# Reshaping a nanobody against nuclear receptor 2C2-associated protein

The starting design is a nanobody that sits across a group of surface loops on nuclear receptor 2C2-associated protein, using both its CDR loops and its framework. Nothing here was measured: all structures and outcomes are computed predictions.

Target: MTSVIKDASSIRVSSVLNRDVKQFGKKYMFDDDVETCWNSDSGLPQYVILDFTEPVHVNELRIKFQGGFVGKDCQVQASNGESEFTHVTDFYPEDINSLQVFKVNDFPKGSTKVKILFAGSTDFFGRITIYKLDLLGGVS

Starting design: QLQLVESGGGLVQAGGSLRLSCTASGSIYDMGWFRQGPGKEREFVAVIRWSDGSTYYVDSVKGRFTISRDNAKNTLYLQMNSLKSEDTAVYYCAAVSLSELFQTYWGKGTRVTVSS

Predicted structure:
């Protein structure tokens, strides 16, 4: 079981604080730097979408938020690229800074898109701050 | 420090309307309306992104409430129509300052009571 982040052909986020990708962009979730992070803009829902050129499977989600800007009522969703995203699992992060680990069961075969949906946030303006996001599994 | 002053709360019959205002004393990044009902947690109602005017609403108020702004007066509005008893709450104006993007400033609140 290894990280599939390196296998993504593209990664998109719902928003970036002040549209300032240089300071707050998506890349800061994957740079192994504890001081840099993706900061979303205000509004709900927030999400991260990963596209893959080959089918993947995901067994585990690892995510490190900034306390106070933590997703609530979150979902992992998947698509085979031809269909709409379908629900895979719910997860409920705690409002803490430490790395949190969530199991993903019954990930659909043939999936080429993965979406992490944050339906709510512990921040009243709907902002999400993530220092690290990792998906563990493999290329099918 | 950003200061926020709400006004416009009051007692209104179900089905009625009310307009809330909030004036800010500083540079705004975002503003929004939140509410806290009796015995409940403070909850999101509506937010407006000050830079482009984009609006976001909680589902329970969509189609009934309209958030708007007047940039020249540095003022946020909430037009509340078709009011229901469950809309009874203290309504809070909140804002994010341009100088402190991770800090949230709150008004003192204005009470809205919807009688059935």
């Amino acid at each position: 079981m290894t990280s599939v982040i390196k296998d993504a052909s593209s990664i998109r986020v719902s928003s970036v604080l002040n549209r300032d990708v240089k300071q707050f962009g998506k890349k800061y979730m994957f740079d192994d730097d504890v001081e840099t992070c993706w900061n979303s803009d205000s509004g709900l829902p927030q999400y991260v979408i990963l596209d893959f050129t080959e089918p993947v499977h995901v067994n585990e989600l690892r995510i490190k938020f900034q306390g106070g800007f933590v997703g609530k009522d979150c979902q992992v969703q998947a698509s085979n690229g031809e269909s709409e995203f379908t629900h895979v699992t719910d997860f409920y992060p705690e409002d803490i800074n430490s790395l949190q680990v969530f199991k993903v069961n019954d990930f659909p075969k043939g999936s080429t898109k993965v979406k992490i949906l944050f339906a709510g946030s512990t921040d009243f303006f709907g902002r999400i701050t993530i220092y690290k996001l990792d998906l563990l599994g493999g290329v099918s | 420090q950003l200061q926020l002053v709400e006004s416009g709360g009051g007692l209104v019959q179900a089905g009625g309307s009310l307009r809330l205002s909030c004036t800010a004393s500083g540079s705004i990044y975002d503003m929004g309306w939140f509410r806290q009902g009796p015995g409940k947690e403070r909850e999101f109602v509506a937010v407006i992104r000050w830079s482009d005017g984009s609006t976001y609403y909680v589902d329970s108020v969509k189609g009934r409430f309209t958030i708007s702004r007047d940039n020249a007066k540095n003022t946020l509005y909430l037009q509340m129509n078709s009011l229901k008893s469950e809309d009874t709450a203290v309504y809070y104006c909140a804002a994010v300052s341009l100088s402190e993007l991770f800090q949230t400033y709150w008004g003192k609140g204005t009470r809205v009571t919807v009688s059935s």

Numbering is sequential along each chain and follows no antibody scheme. The binder's F34, V47, A94, V96 and W106 gather around the target's F124 and F125. Nearby, the binder's Y29, D30 and R49 make polar contacts with the target's N18, D41 and S42, while CDR3 reaches the target's L17 and R127.

## 1. T104Y

T104, near the end of CDR3, rests on the target's F125 and hydrogen-bonds to its R127. From what the model says, T104Y likely enhances binding, and it enters the working design.

Tyrosine gives up that bond but lies against the target's D123, F124 and F125, hydrogen-bonding to D123 and the F124 backbone. This fit seems to outweigh contacts lost by the binder's R42 and F102.

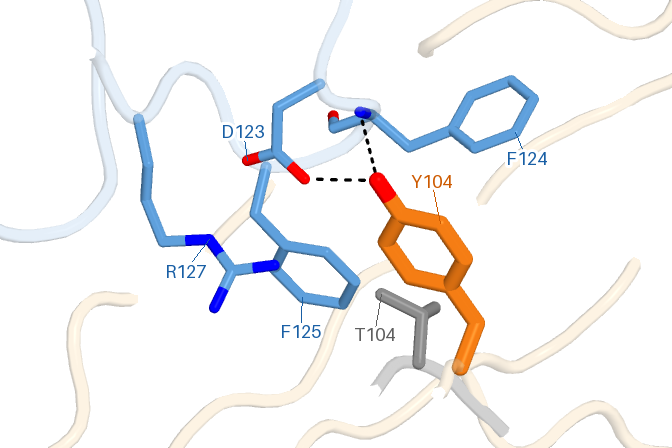
T104Y beside target D123, F124, F125 and R127, with the old side chain gray, the new one orange and the target's residues blue. Each close-up shows one of several predicted models, with close polar atoms joined by dashes; a bond that most other predictions lack is treated as absent in the text.

## 2. L101P

In CDR3, L101 touches the target's L17, and its backbone hydrogen-bonds to the target's R127. With L101P, binding is predicted to strengthen, so the change stays.

Proline keeps the backbone bond and loses L17, while the binder's D30 settles against the target's S42. The gain may come from a stiffer loop.

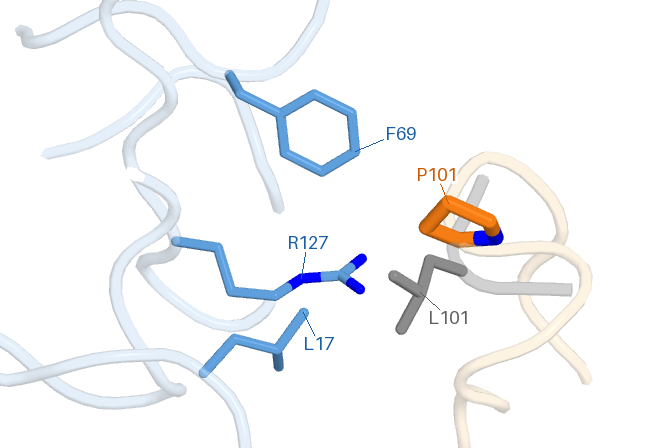
L101P with target L17, F69 and R127.

## 3. V47L

V47, at the start of CDR2, contacts the target's F125. The prediction makes V47L probably a better binder, and it is carried forward.

Leucine holds F125 and also reaches the target's S42, suggesting that its extra carbon fills spare room between the two loops.

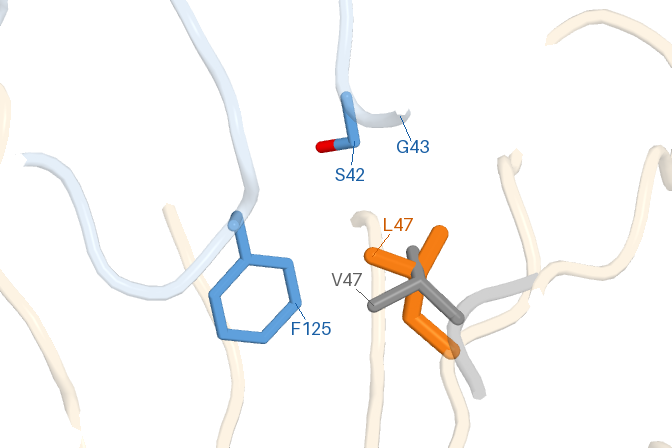
V47L with target S42, G43 and F125.

## 4. Y104N

This round puts a small amide in place of the tyrosine lying along the target's D123, F124 and F125. The Y104N variant is predicted to bind far less tightly than the working design, which keeps tyrosine.

Asparagine makes only a hydrogen bond to the target's R127, apparently poor compensation for the ring and its hydroxyl.

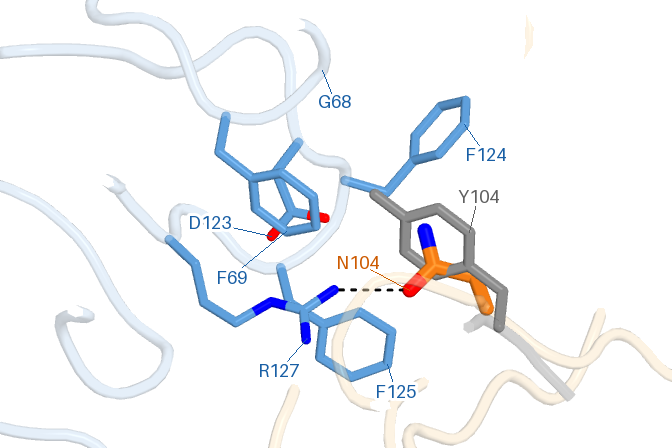
Y104N with target D123, F124, F125 and R127.

## 5. Y104E

Glutamate now replaces Y104, the hydrogen-bonding partner of the target's D123. According to the model, Y104E likely diminishes binding greatly, and it is dropped.

Glutamate touches the target's F124 but brings a negative charge close to D123. Repulsion probably compounds the loss of the ring.

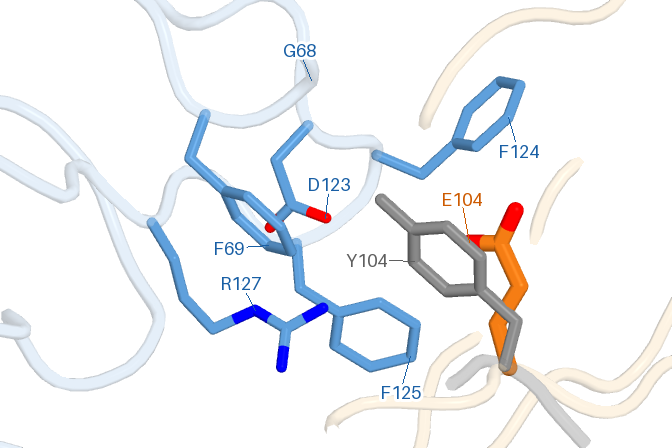
Y104E with target D123, F124, F125 and R127.

## 6. Y56F

Y56, on the far side of CDR2, lies over the target's G43. When Y56F is applied, modelled binding should strengthen, and the working design takes it up.

Phenylalanine covers the same glycine, so the contacts do not explain the gain. Glycine leaves the backbone open to a flat ring, and the hydroxyl may have been costly to shield from water.

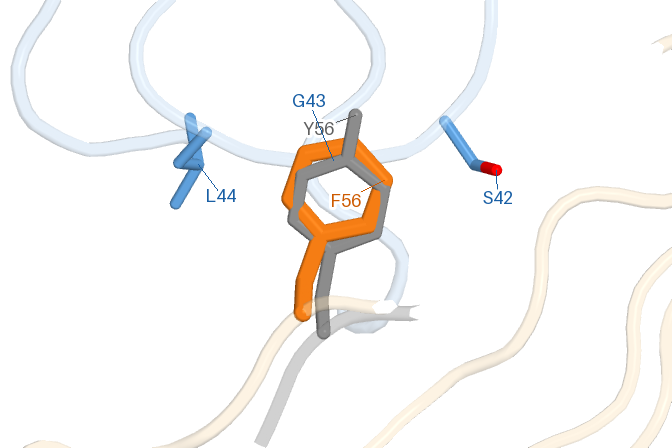
Y56F with target S42, G43 and L44.

## 7. Y104F

This change removes the hydroxyl from Y104, which hydrogen-bonds to the target's D123 and F124 backbone. As computed, Y104F is probably a worse binder, and tyrosine stays.

The ring still meets the target's F124 and F125, but both bonds disappear, as does one between the binder's Y29 and the target's D41. Here the hydroxyl appears to earn its place.

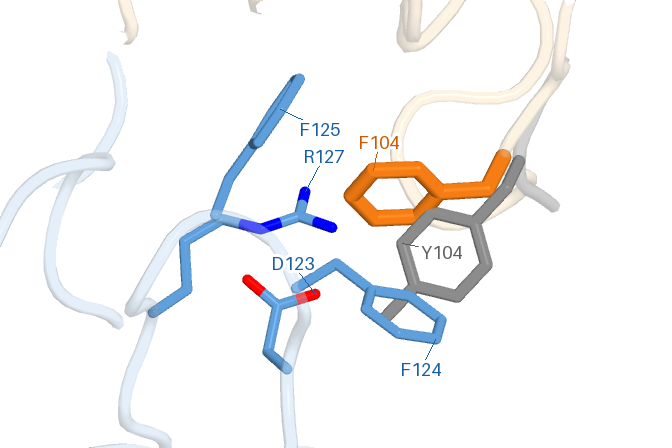
Y104F with target D123, F124, F125 and R127.

## 8. Y104R

Arginine replaces the tyrosine that bonds to the target's D123 and leans on its F124 and F125. The Y104R variant is expected to bind much less tightly than the working design and is set aside.

It forms a salt bridge with D123 but loses both phenylalanines. Complementary charge seems unable to replace the tyrosine's fit.

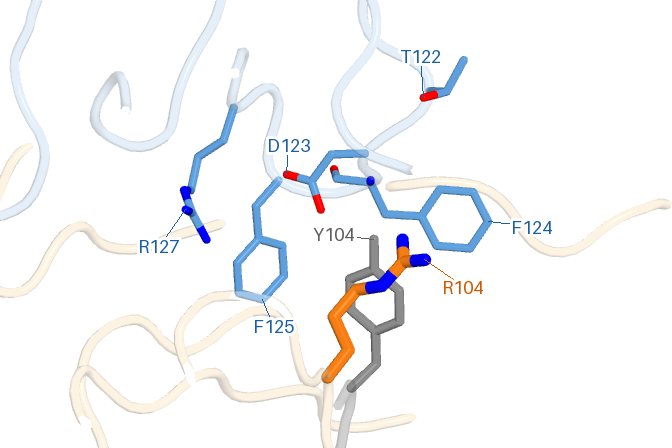
Y104R with target D123, F124, F125 and R127.

## 9. R49G

R49, in CDR2, lies against the target's D41 and hydrogen-bonds to its S42 backbone. The model indicates that R49G likely cuts binding sharply, so arginine remains.

Glycine makes no lasting contact with the target, which presumably leaves this loop without an important support.

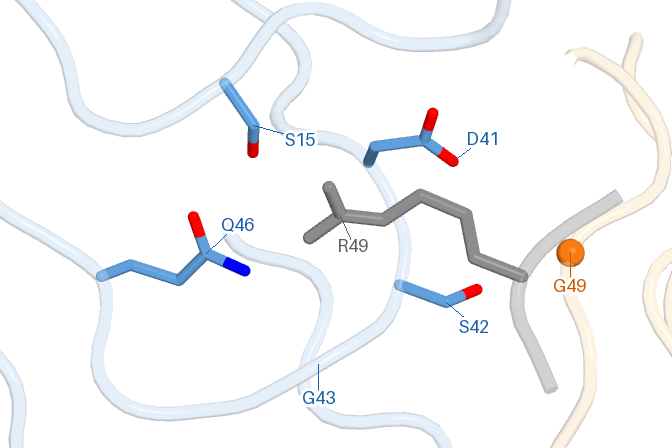
R49G with target D41, S42 and G43.

## 10. L47V

This round restores the original valine in place of L47, whose only clear partner is now the target's F125. With L47V, predicted binding weakens greatly, and leucine is retained.

Valine also touches F125, so the contacts leave the large loss unexplained. Its direction agrees with round 3, and leucine may simply fit more snugly.

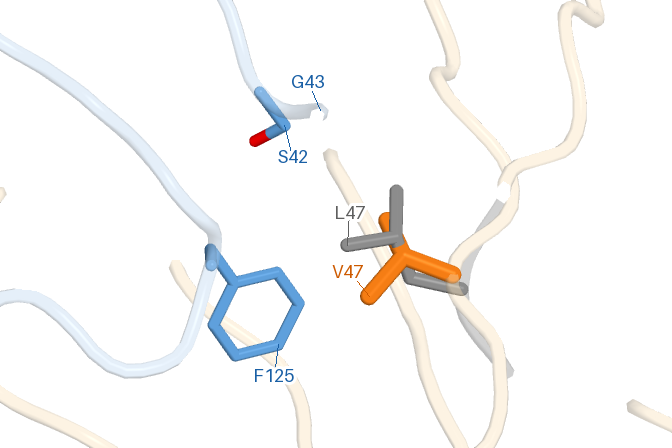
L47V with target S42, G43 and F125.

## 11. Y104N

With F56 now in the binder, asparagine again replaces the tyrosine spanning the target's D123, F124 and F125. Y104N is probably a far worse binder by this prediction, and it is not kept.

Asparagine touches F125 and bonds to the target's R127, but misses D123 and F124. The binder's Y29, L98 and F102 also lose contacts, hinting at a wider disturbance.

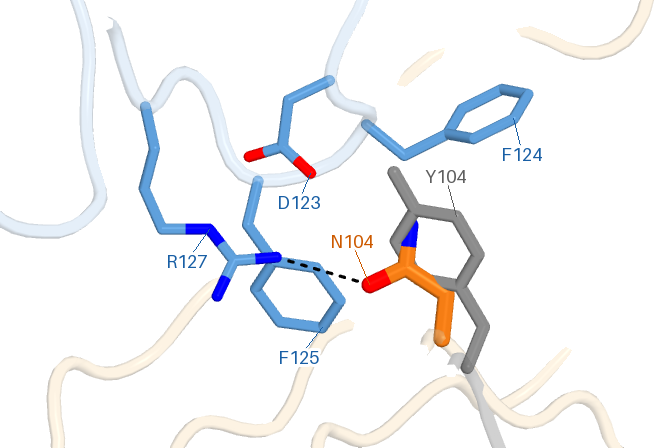
Y104N with target D123, F124, F125 and R127.

## 12. G32I

G32, on the strand after CDR1, only grazes the target's F125. The G32I variant is modelled as binding far less tightly than the working design, so glycine stays.

Isoleucine contacts the target's F124 and F125, but the binder's Y29 comes away from the target's L17 and N18. The added bulk probably props the interface apart.

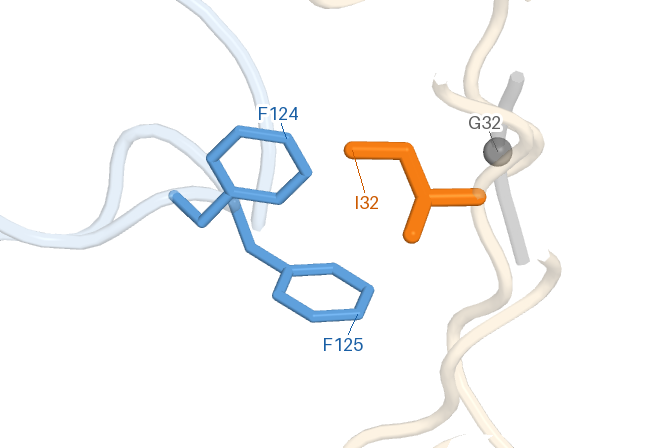
G32I with target F124 and F125.

## 13. A94W

A94, at the base of CDR3, sits against the target's F125. Going by the model, A94W likely diminishes binding severely, and it is discarded.

The variant cannot be placed reliably on the target, so there are no new contacts to interpret. Tryptophan plausibly takes up the space F125 needs.

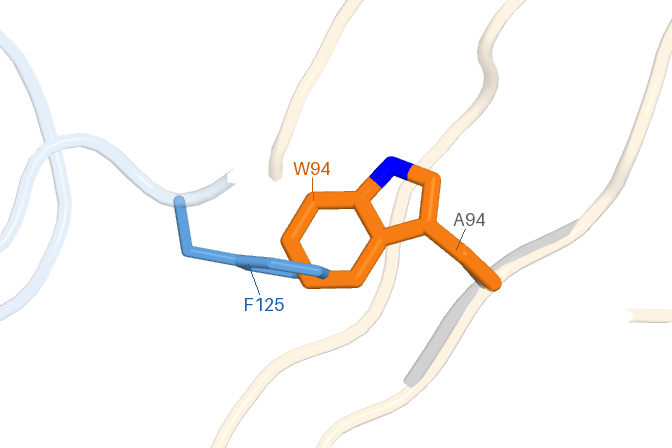
A94W with target F125, the variant laid onto the earlier design's pose.

## 14. R49V

A short, branched side chain replaces R49, which contacts the target's D41 and S42 backbone. When R49V is applied, binding is expected to weaken, and arginine stays.

Valine touches S42 but loses the hydrogen bond and D41. That remaining contact may be why it costs less than glycine.

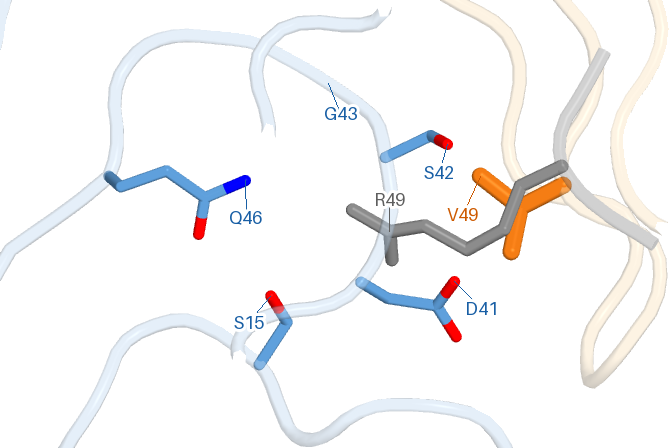
R49V with target D41, S42 and G43.

## 15. Y104T

The starting threonine returns in place of the tyrosine engaging the target's D123, F124 and F125. The model marks Y104T as probably a worse binder, and the working design is unchanged.

Threonine now only brushes the target's D123, F125 and R127, and the binder's V96, L98 and F102 lose contacts. It seems too short for the tyrosine's job, though why it costs less than asparagine is unclear.

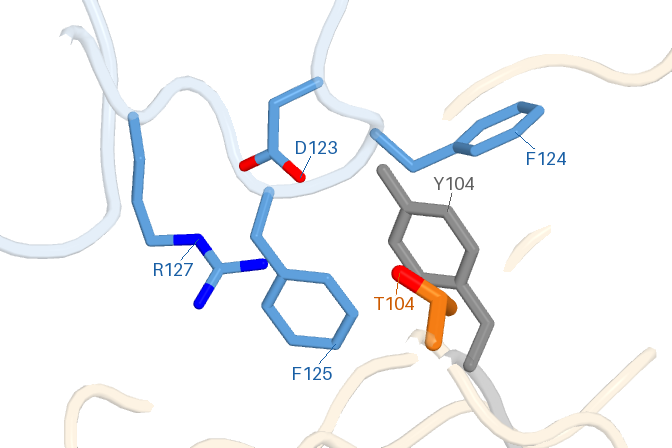
Y104T with target D123, F124, F125 and R127.

## 16. R49W

A large aromatic replaces R49 beside the target's D41 and S42. The R49W variant is predicted to bind much less tightly than the working design and is dropped.

Tryptophan touches S42 without the hydrogen bond. The binder's S51 also loses its bond to D41, and its F56 leaves the target's G43, suggesting that the ring crowds CDR2.

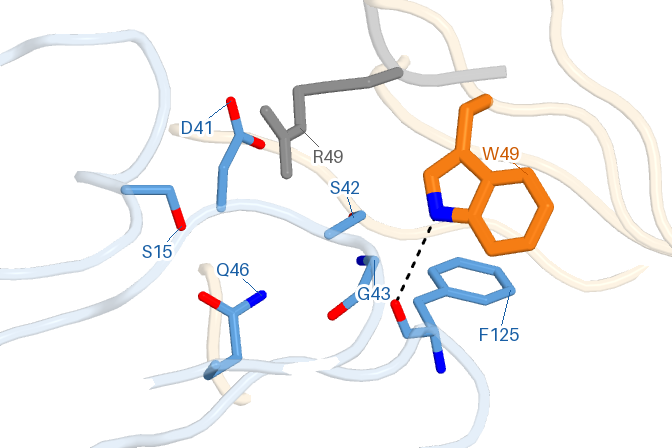
R49W with target D41, S42, G43 and F125.

## 17. F56Q

Glutamine replaces the F56 ring over the target's G43. From what the model says, F56Q likely diminishes binding, so phenylalanine remains.

Glutamine keeps G43 and adds a hydrogen bond to the target's L44 backbone, so the contacts alone do not explain the loss. Since tyrosine also trails phenylalanine, this spot appears to prefer a nonpolar face.

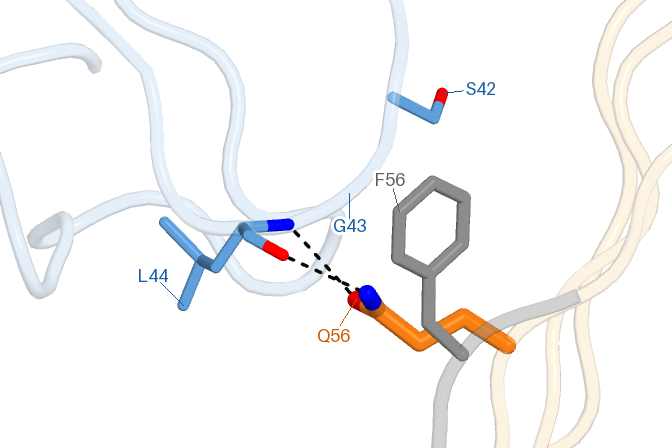
F56Q with target S42, G43 and L44.

## What the target wants

The best design is V47L/Y56F/L101P/T104Y. It is predicted to bind far better than the start, and its interface is modelled with confidence.

Final design: QLQLVESGGGLVQAGGSLRLSCTASGSIYDMGWFRQGPGKEREFVALIRWSDGSTFYVDSVKGRFTISRDNAKNTLYLQMNSLKSEDTAVYYCAAVSLSEPFQYYWGKGTRVTVSS

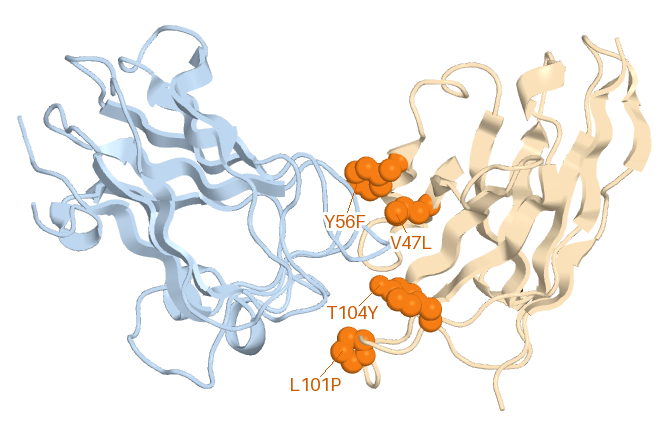
The final complex, with the target pale blue, the binder pale orange and the changed side chains as orange spheres.

The predictions favor a hydrophobic cradle for the target's F124 and F125, built from the binder's F34, L47, V96 and W106, with G32 and A94 kept small. At binder position 104 they favor tyrosine, which both covers those rings and hydrogen-bonds to the target's D123 and F124 backbone.

Along the target's D41 to G43, they favor a binder with arginine at 49 and a nonpolar ring at 56, alongside the hydrogen bonds from Y29, D30 and S51. Proline suits binder position 101, where the backbone holds the target's R127.

They argue against adding bulk to the floor of the cradle, shortening L47, replacing R49, or trading the rings at 56 and 104 for flexible polar side chains, even when the trade brings a new hydrogen bond or salt bridge.